# Fitting a nanobody to a Helicobacter DUF493 protein

A binder must replace the water around a protein surface with something chemically suitable. On the DUF493 domain-containing protein from Helicobacter, that surface mixes hydrophobic side chains, positive charges and exposed backbone, and each presents a different problem. All structures and mutational effects here come from computation, not measurement.

Target sequence: MQEIEGKPQIDYPTQWEYRIIGKDKKELEEIVKGIFPSSYTLKDGNTSHGGKFVSIVVSTEVASEEERNELFAKLKNHPHISMVL

Starting nanobody: QVQLQESGGGLVQPGGSLRLSCAASGLSSNNYLMSWYRQAPGKERELVATTSDDGGKTQYADSVKGRFTISRDNAKNTVSLQMNSLKPEDTAVYYCNLLRIVGTRLVEYWGQGTQVTVSS

Modelled complex:
């Protein structure tokens, strides 16, 4: 049986990035610290007009699709994260 | 070519209600944050309400909590603001705002605004 045609294959472990939006950069950093394993990096995004929203990018190694999706869900379910990609 | 079109503004008496709507076009996904801002004469523009991409998270300015409700319909690419118990202090131009990530950058789009006037 062939695998599903057209679906990309991801070989684990791999680096994965999450782009998150919230209202306070330091608060986002604390949330990430509480959710992610100790081995992650942060990259600043930018601030919306008037400074009402900020973004950061979190990069970490994920061992599986399950771990990748679990981290996404933890970010998405956090009440002070406005959006995650 | 993202475009936002507000509607629903007008003149209303104190204690009345209005429902604003904002239609978004030129989008290929729902991965964006929608907000309403307002600007009264002589004041800075303020964030009134925001809703997440799936509508599951909402936030409100303290001055409108309990009176205003933001909602979105991703099938129609619209966001609405139900405004109840309106006060003269709510008089302002209300702007629809769309915020998305392109690469690592936040990119904002604004509507032209719709006037809400609350007067006896």
């Amino acid at each position: 049986m062939q695998e599903i045609e057209g679906k990309p294959q991801i070989d684990y472990p791999t680096q994965w990035e999450y782009r998150i939006i919230g209202k306070d950069k330091k608060e986002l950093e604390e949330i990430v610290k509480g959710i992610f394993p100790s081995s992650y990096t942060l990259k600043d995004g930018n601030t919306s007009h008037g400074g009402k929203f900020v973004s950061i990018v979190v990069s970490t190694e994920v061992a599986s699709e399950e771990e990748r999706n679990e981290l996404f869900a933890k970010l998405k379910n956090h009440p002070h994260i406005s959006m995650v990609l | 070519q993202v475009q936002l079109q507000e509607s629903g503004g007008g003149l209303v008496q104190p204690g009345g209600s209005l429902r604003l709507s904002c239609a978004a076009s030129g989008l290929s996904s729902n991965n964006y944050l929608m907000s309403w801002y307002r600007q009264a004469p002589g004041k800075e523009r303020e964030l009134v309400a925001t809703t997440s991409d799936d509508g599951g998270k909402t936030q409100y300015a303290d001055s409108v909590k309990g009176r205003f409700t933001i909602s979105r319909d991703n099938a129609k690419n619209t966001v609405s603001l139900q405004m109840n118990s309106l006060k003269p202090e709510d008089t302002a131009v209300y702007y629809c705002n769309l915020l998305r990530i392109v690469g690592t950058r936040l990119v904002e789009y604004w509507g032209q605004g719709t006037q809400v006037t609350v007067s006896s």

Residues are numbered sequentially along each chain, not by an antibody scheme. Initially, binder L33, L47, T50, L99 and L106 surround target F53. CDR2 reaches target K23 and K76, while CDR3 lies across the target's strands and the loop containing S48 and H49.

## L99A

In CDR3, binder L99 rests against target S48 and F53. Relative to the starting design, L99A seems to strongly disfavor complex formation. No reliable pose emerges, possibly because alanine is too short to fill the space beside F53. The starting design remains the current lead.

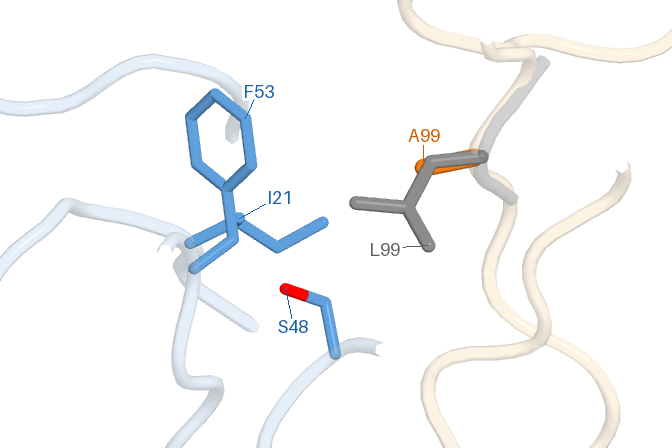
L99A near target I21, S48 and F53, with the old side chain gray, the new one orange and target residues blue. In every panel, a dashed line is a polar contact in that particular model; the text goes by what most predictions agree on, which may be fewer bonds.

## L99F and L106E

This candidate changes L99 together with CDR3's L106, which covers target I21, F53 and neighboring residues and hydrogen-bonds through its backbone to N46. Binding is predicted to be far poorer. The pose is again uncertain. Burying glutamate in a hydrophobic patch could be costly, but phenylalanine might also fit badly.

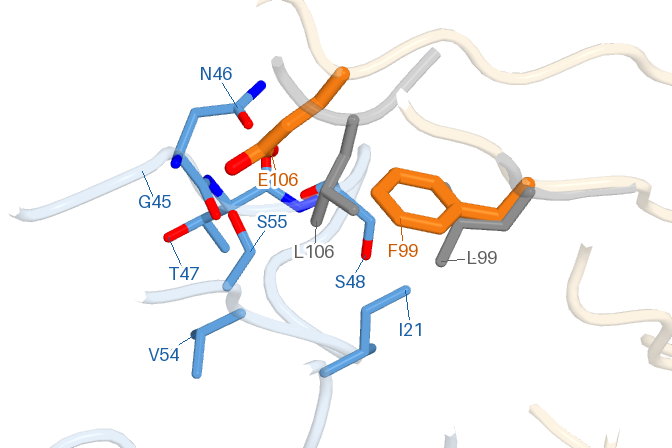
L106E and L99F, laid onto the earlier pose, near target I21, N46, S48 and S55.

## Q59D

Binder Q59, in CDR2, hydrogen-bonds to target K23. The prediction for Q59D is a gain in affinity. Aspartate forms a salt bridge with the lysine, so complementary charge is the likely reason; binder R105 also settles against target N46. This candidate becomes the current lead.

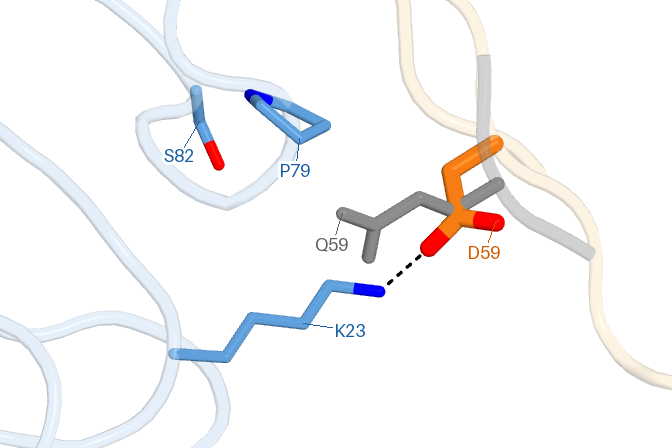
Q59D near target K23, P79 and S82.

## D59Q and R105Q

Binder D59 pairs with target K23, and CDR3's R105 touches N46. The model estimates that replacing both with glutamine diminishes binding. Each glutamine hydrogen-bonds to the same partner as its predecessor, but the salt bridge is gone. That loss fits the previous result, although R105Q may contribute. The lead keeps D59 and R105.

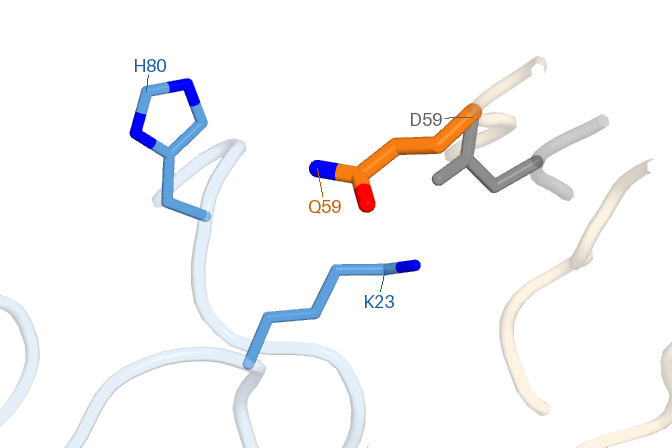
D59Q beside target K23 and H80.

## L33M and L106F

Binder L33, in CDR1, contacts target F53, S82 and M83, while L106 occupies the patch around I21. The predicted verdict on this pair is impaired binding. Both replacements retain their packing, but position 106 loses its backbone hydrogen bond to target N46. Despite new contacts from binder T104, the D54 salt bridge to target K76 disappears, as do the I101 and G103 contacts with target R19. The altered shapes may shift the binder.

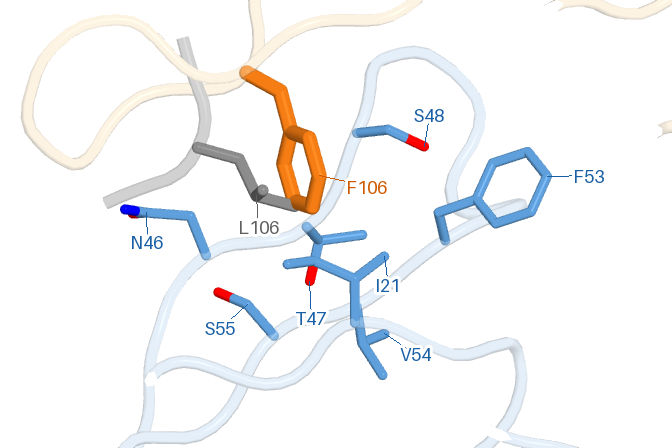
L106F among target I21, N46, F53 and S55.

## N31F and R105N

Binder N31, in CDR1, lies against target L85, and R105 against N46. We would expect this candidate to bind on par with the current lead. F31 still touches L85. N105 adds a hydrogen bond to the backbone of target N46, while binder L106 stops packing there. These changes may offset each other, and neither mutation is kept.

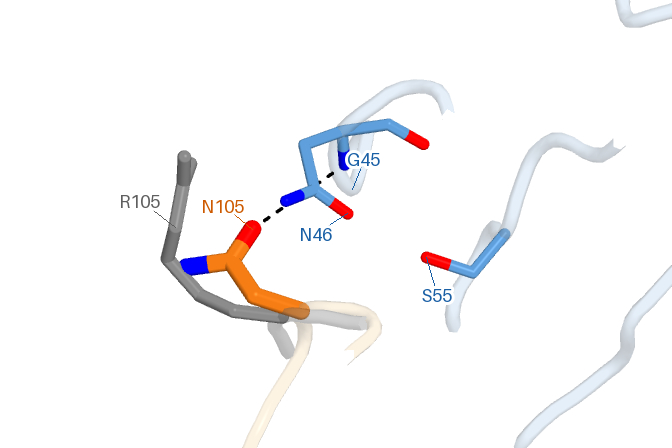
R105N near target G45, N46 and S55.

## D53Y and R105F

Binder D53, in CDR2, touches target M83 in the current lead, and R105 touches N46. Introducing aromatic rings at both positions seems to disfavor complex formation. Y53 finds no stable partner, F105 only grazes N46, and binder T104 loses target K43. The added bulk apparently brings no useful packing.

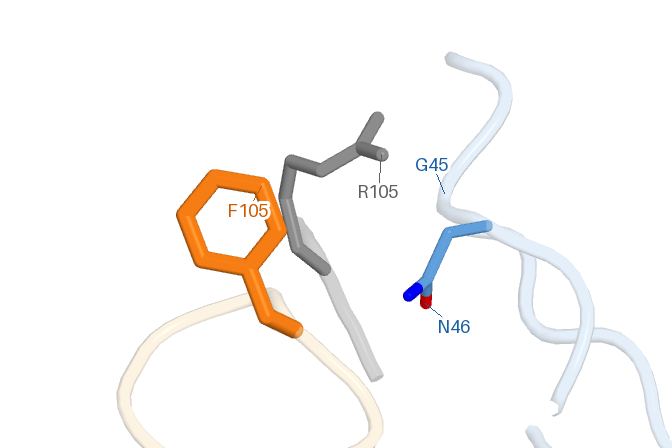
R105F beside target G45 and N46.

## K57E and R105Y

In CDR2, binder K57 hydrogen-bonds to the backbone of target K76, H78 and I81; R105 rests on N46. With both mutations, binding is predicted to be much poorer. No dependable pose results. Glutamate cannot donate hydrogen bonds to backbone carbonyls as lysine does, a plausible cause, though the tyrosine's effect is not separated.

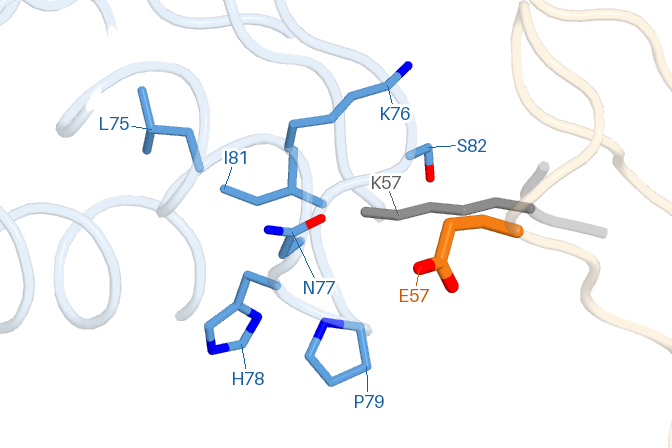
K57E near target K76, H78 and I81.

## N31D and R105N

Binder N31 and R105 again start against target L85 and N46, respectively. This pair is predicted to bring a gain in affinity. D31 retains the L85 contact, and N105 hydrogen-bonds to the N46 backbone as binder L106 gives up its packing there. Comparison with N31F/R105N favors aspartate over phenylalanine at 31, although the contacts do not explain why. Both mutations enter the current lead.

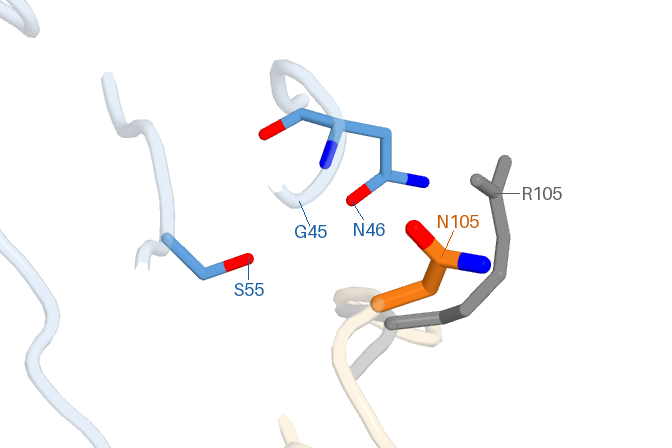
R105N alongside target G45, N46 and S55.

## L99A in the current lead

Binder L99 still contacts target S48 and F53. The model estimates that L99A leaves binding essentially unchanged. Alanine makes no persistent contact, but framework Y37 gains contacts with target G51 and the K52 backbone, and binder I101 reaches target S55. The mutations acquired since the first candidate may make the interface less dependent on this leucine. The lead nevertheless keeps L99.

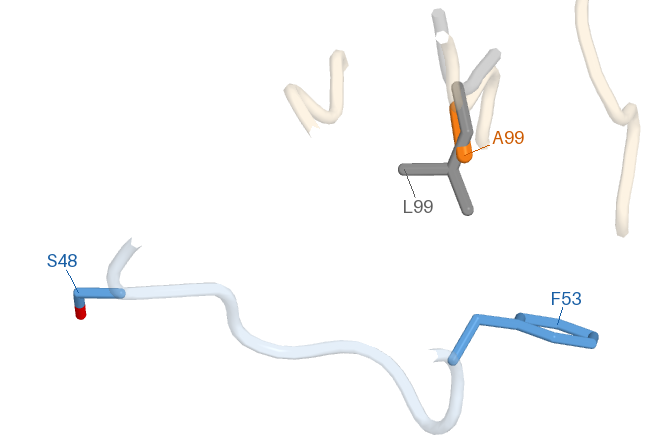
L99A near target S48 and F53.

## D53N

Binder D53 lies against target M83. The predicted verdict on D53N is improved binding. Asparagine preserves that contact, and binder S52 now also packs against M83. A neutral amide may be easier to place beside methionine than a carboxylate, while keeping nearly the same shape. D53N joins the current lead.

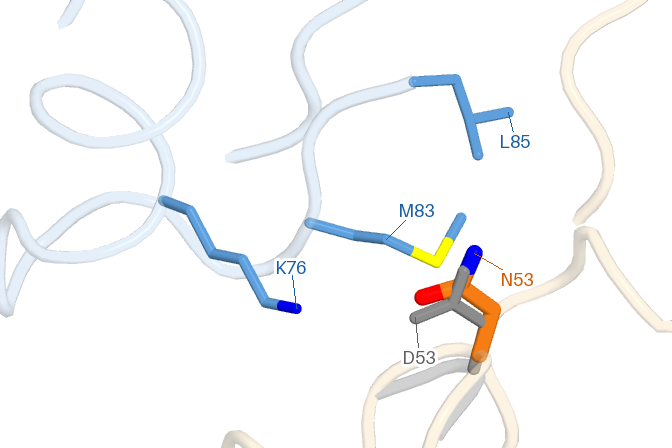
D53N near target K76, M83 and L85.

## S52G

Binder S52, in CDR2, now touches target M83. We would expect S52G to bind more weakly than the current lead. Glycine loses M83 and only brushes target S82. Removing even this small side chain probably costs packing and may loosen the loop.

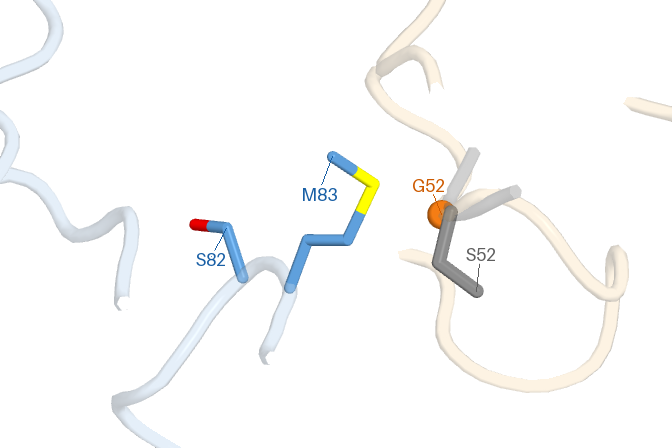
S52G near target S82 and M83.

## G103M and E108T

In CDR3, the backbone of binder G103 hydrogen-bonds to target R19. E108 packs against target S48 and H49 and hydrogen-bonds to the H49 backbone. Together, these mutations seem to leave complex formation about unchanged. Both hydrogen bonds survive, which may explain the tolerance. T108 loses S48, while binder Y37 and W110 gain contacts along the same target loop. Neither mutation is carried forward.

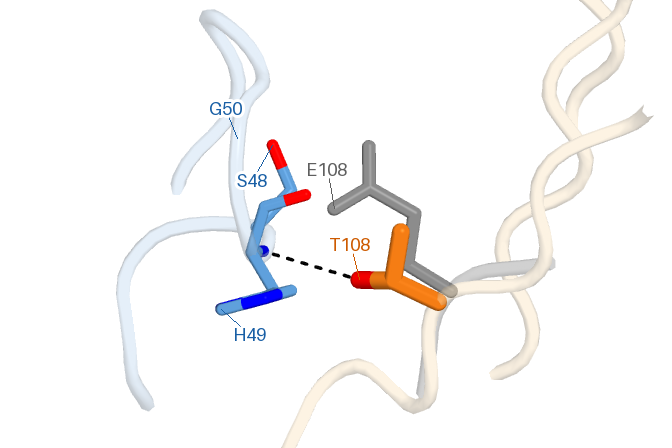
E108T beside target S48, H49 and G50.

## L106N

Binder L106 covers target I21, S48, F53, V54 and S55, with a backbone hydrogen bond to N46. With L106N, binding is likely to be poorer. Asparagine hydrogen-bonds to N46 and S55 but abandons the hydrophobic patch, and binder T104 trades target S55 and V57 for N46. The new polar contacts apparently cannot repay the lost packing.

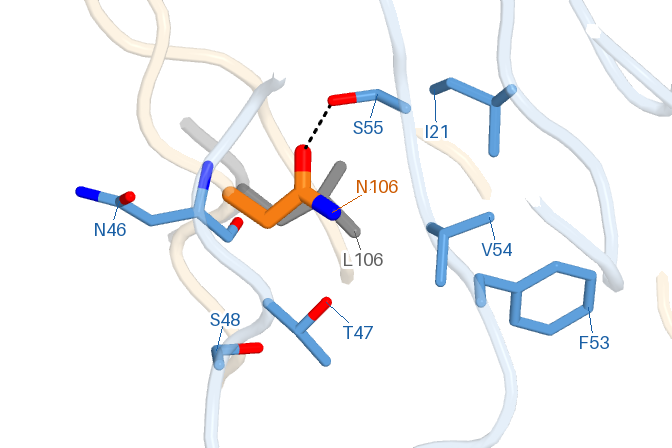
L106N among target I21, N46, F53 and S55.

## K57F

Binder K57 engages the backbone of target K76, H78 and I81. The prediction for K57F is a large loss in affinity. Phenylalanine rests against target S82 but makes none of those hydrogen bonds. Lysine's ammonium group probably suits the carbonyls exposed where the target helix ends, and this single mutation supports that reading of K57E.

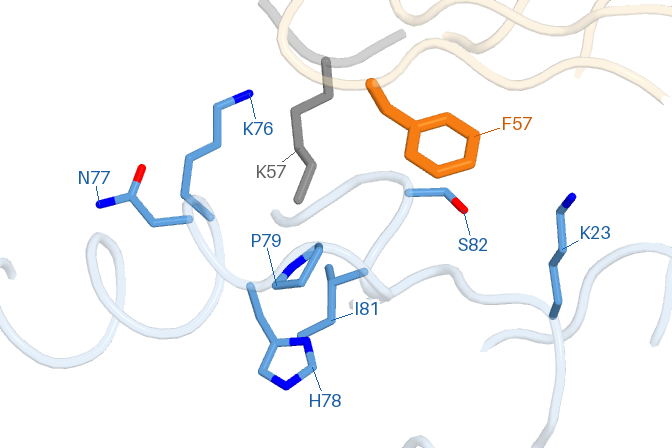
K57F near target K76, H78, I81 and S82.

## S35I and L106S

Binder S35, in CDR1, makes only marginal contact with target F53, whereas L106 covers it along with I21. The model estimates that this pair greatly diminishes binding. I35 packs against F53, but S106 retains only hydrogen bonds to target N46, and binder L99 loses target S48. Uncovering the hydrophobic patch is a likely cause, as with L106N, though S35I is not tested alone.

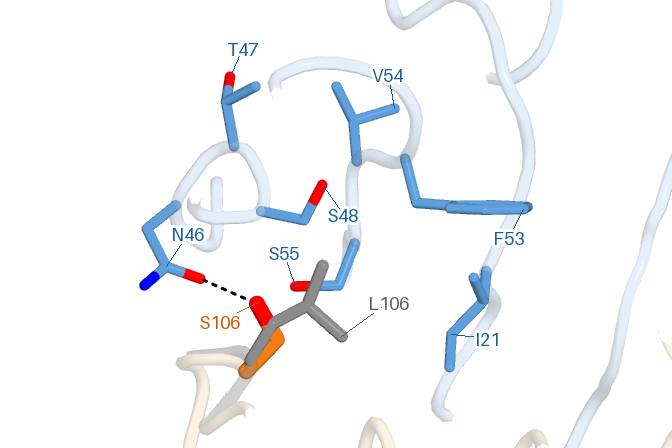
L106S among target I21, N46, F53 and S55.

## G103T and E108L

Binder G103 hydrogen-bonds to target R19, and E108 to the H49 backbone. The predicted verdict on this pair is severely impaired binding. T103 keeps its backbone bond, but L108 touches only target S48. Binder L33, L99 and T104 also lose contacts, despite gains by Y37. Leucine lacks the polar group that glutamate and threonine offer H49, although a branched residue at 103 could also strain the loop.

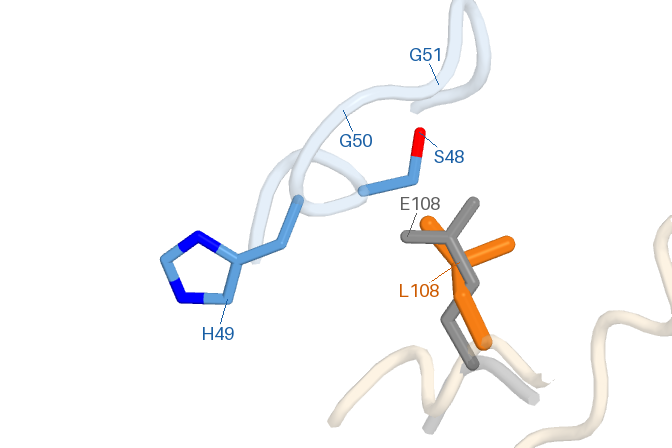
E108L near target S48, H49, G50 and G51.

## What this target wants

The best design carries N31D, D53N, Q59D and R105N. Its interface is modelled with confidence, and it is predicted to bind far better than the starting nanobody.

Final sequence: QVQLQESGGGLVQPGGSLRLSCAASGLSSNDYLMSWYRQAPGKERELVATTSNDGGKTDYADSVKGRFTISRDNAKNTVSLQMNSLKPEDTAVYYCNLLRIVGTNLVEYWGQGTQVTVSS

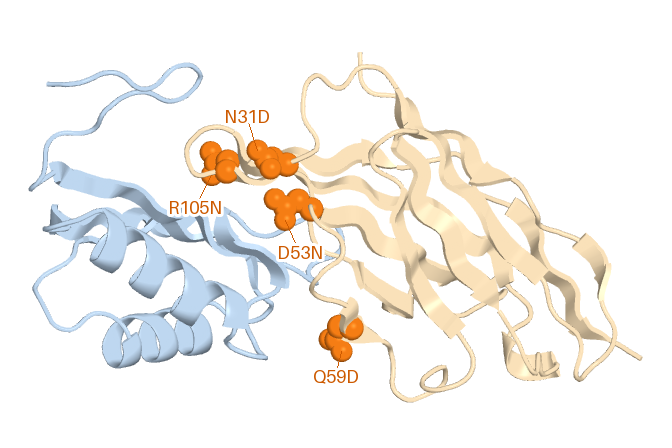
The final complex, with the target pale blue, the binder pale orange and side chains that differ from the start as orange spheres.

The predictions favor a hydrophobic center with well-matched polar groups around it. Binder L106 covers target I21 and F53, and every candidate replacing it fares worse, though only L106N isolates the position. L33, L47, T50 and L99 complete the packing around F53, with the need for L99 depending on the surrounding sequence.

In CDR2, the predictions favor lysine at 57 for the target backbone at K76, H78 and I81, aspartate at 59 for target K23, and serine at 52 with neutral asparagine at 53 beside target M83. Binder D54 retains its salt bridge to target K76. D31 and N105 are favored as a pair, and position 108 appears to need a polar side chain that can reach the target H49 backbone.

The changes to avoid, according to these predictions, are polar replacements at 106, loss of the lysine at 57 and glycine at 52. Aromatic substitutions bring no predicted gain in any candidate that contains them.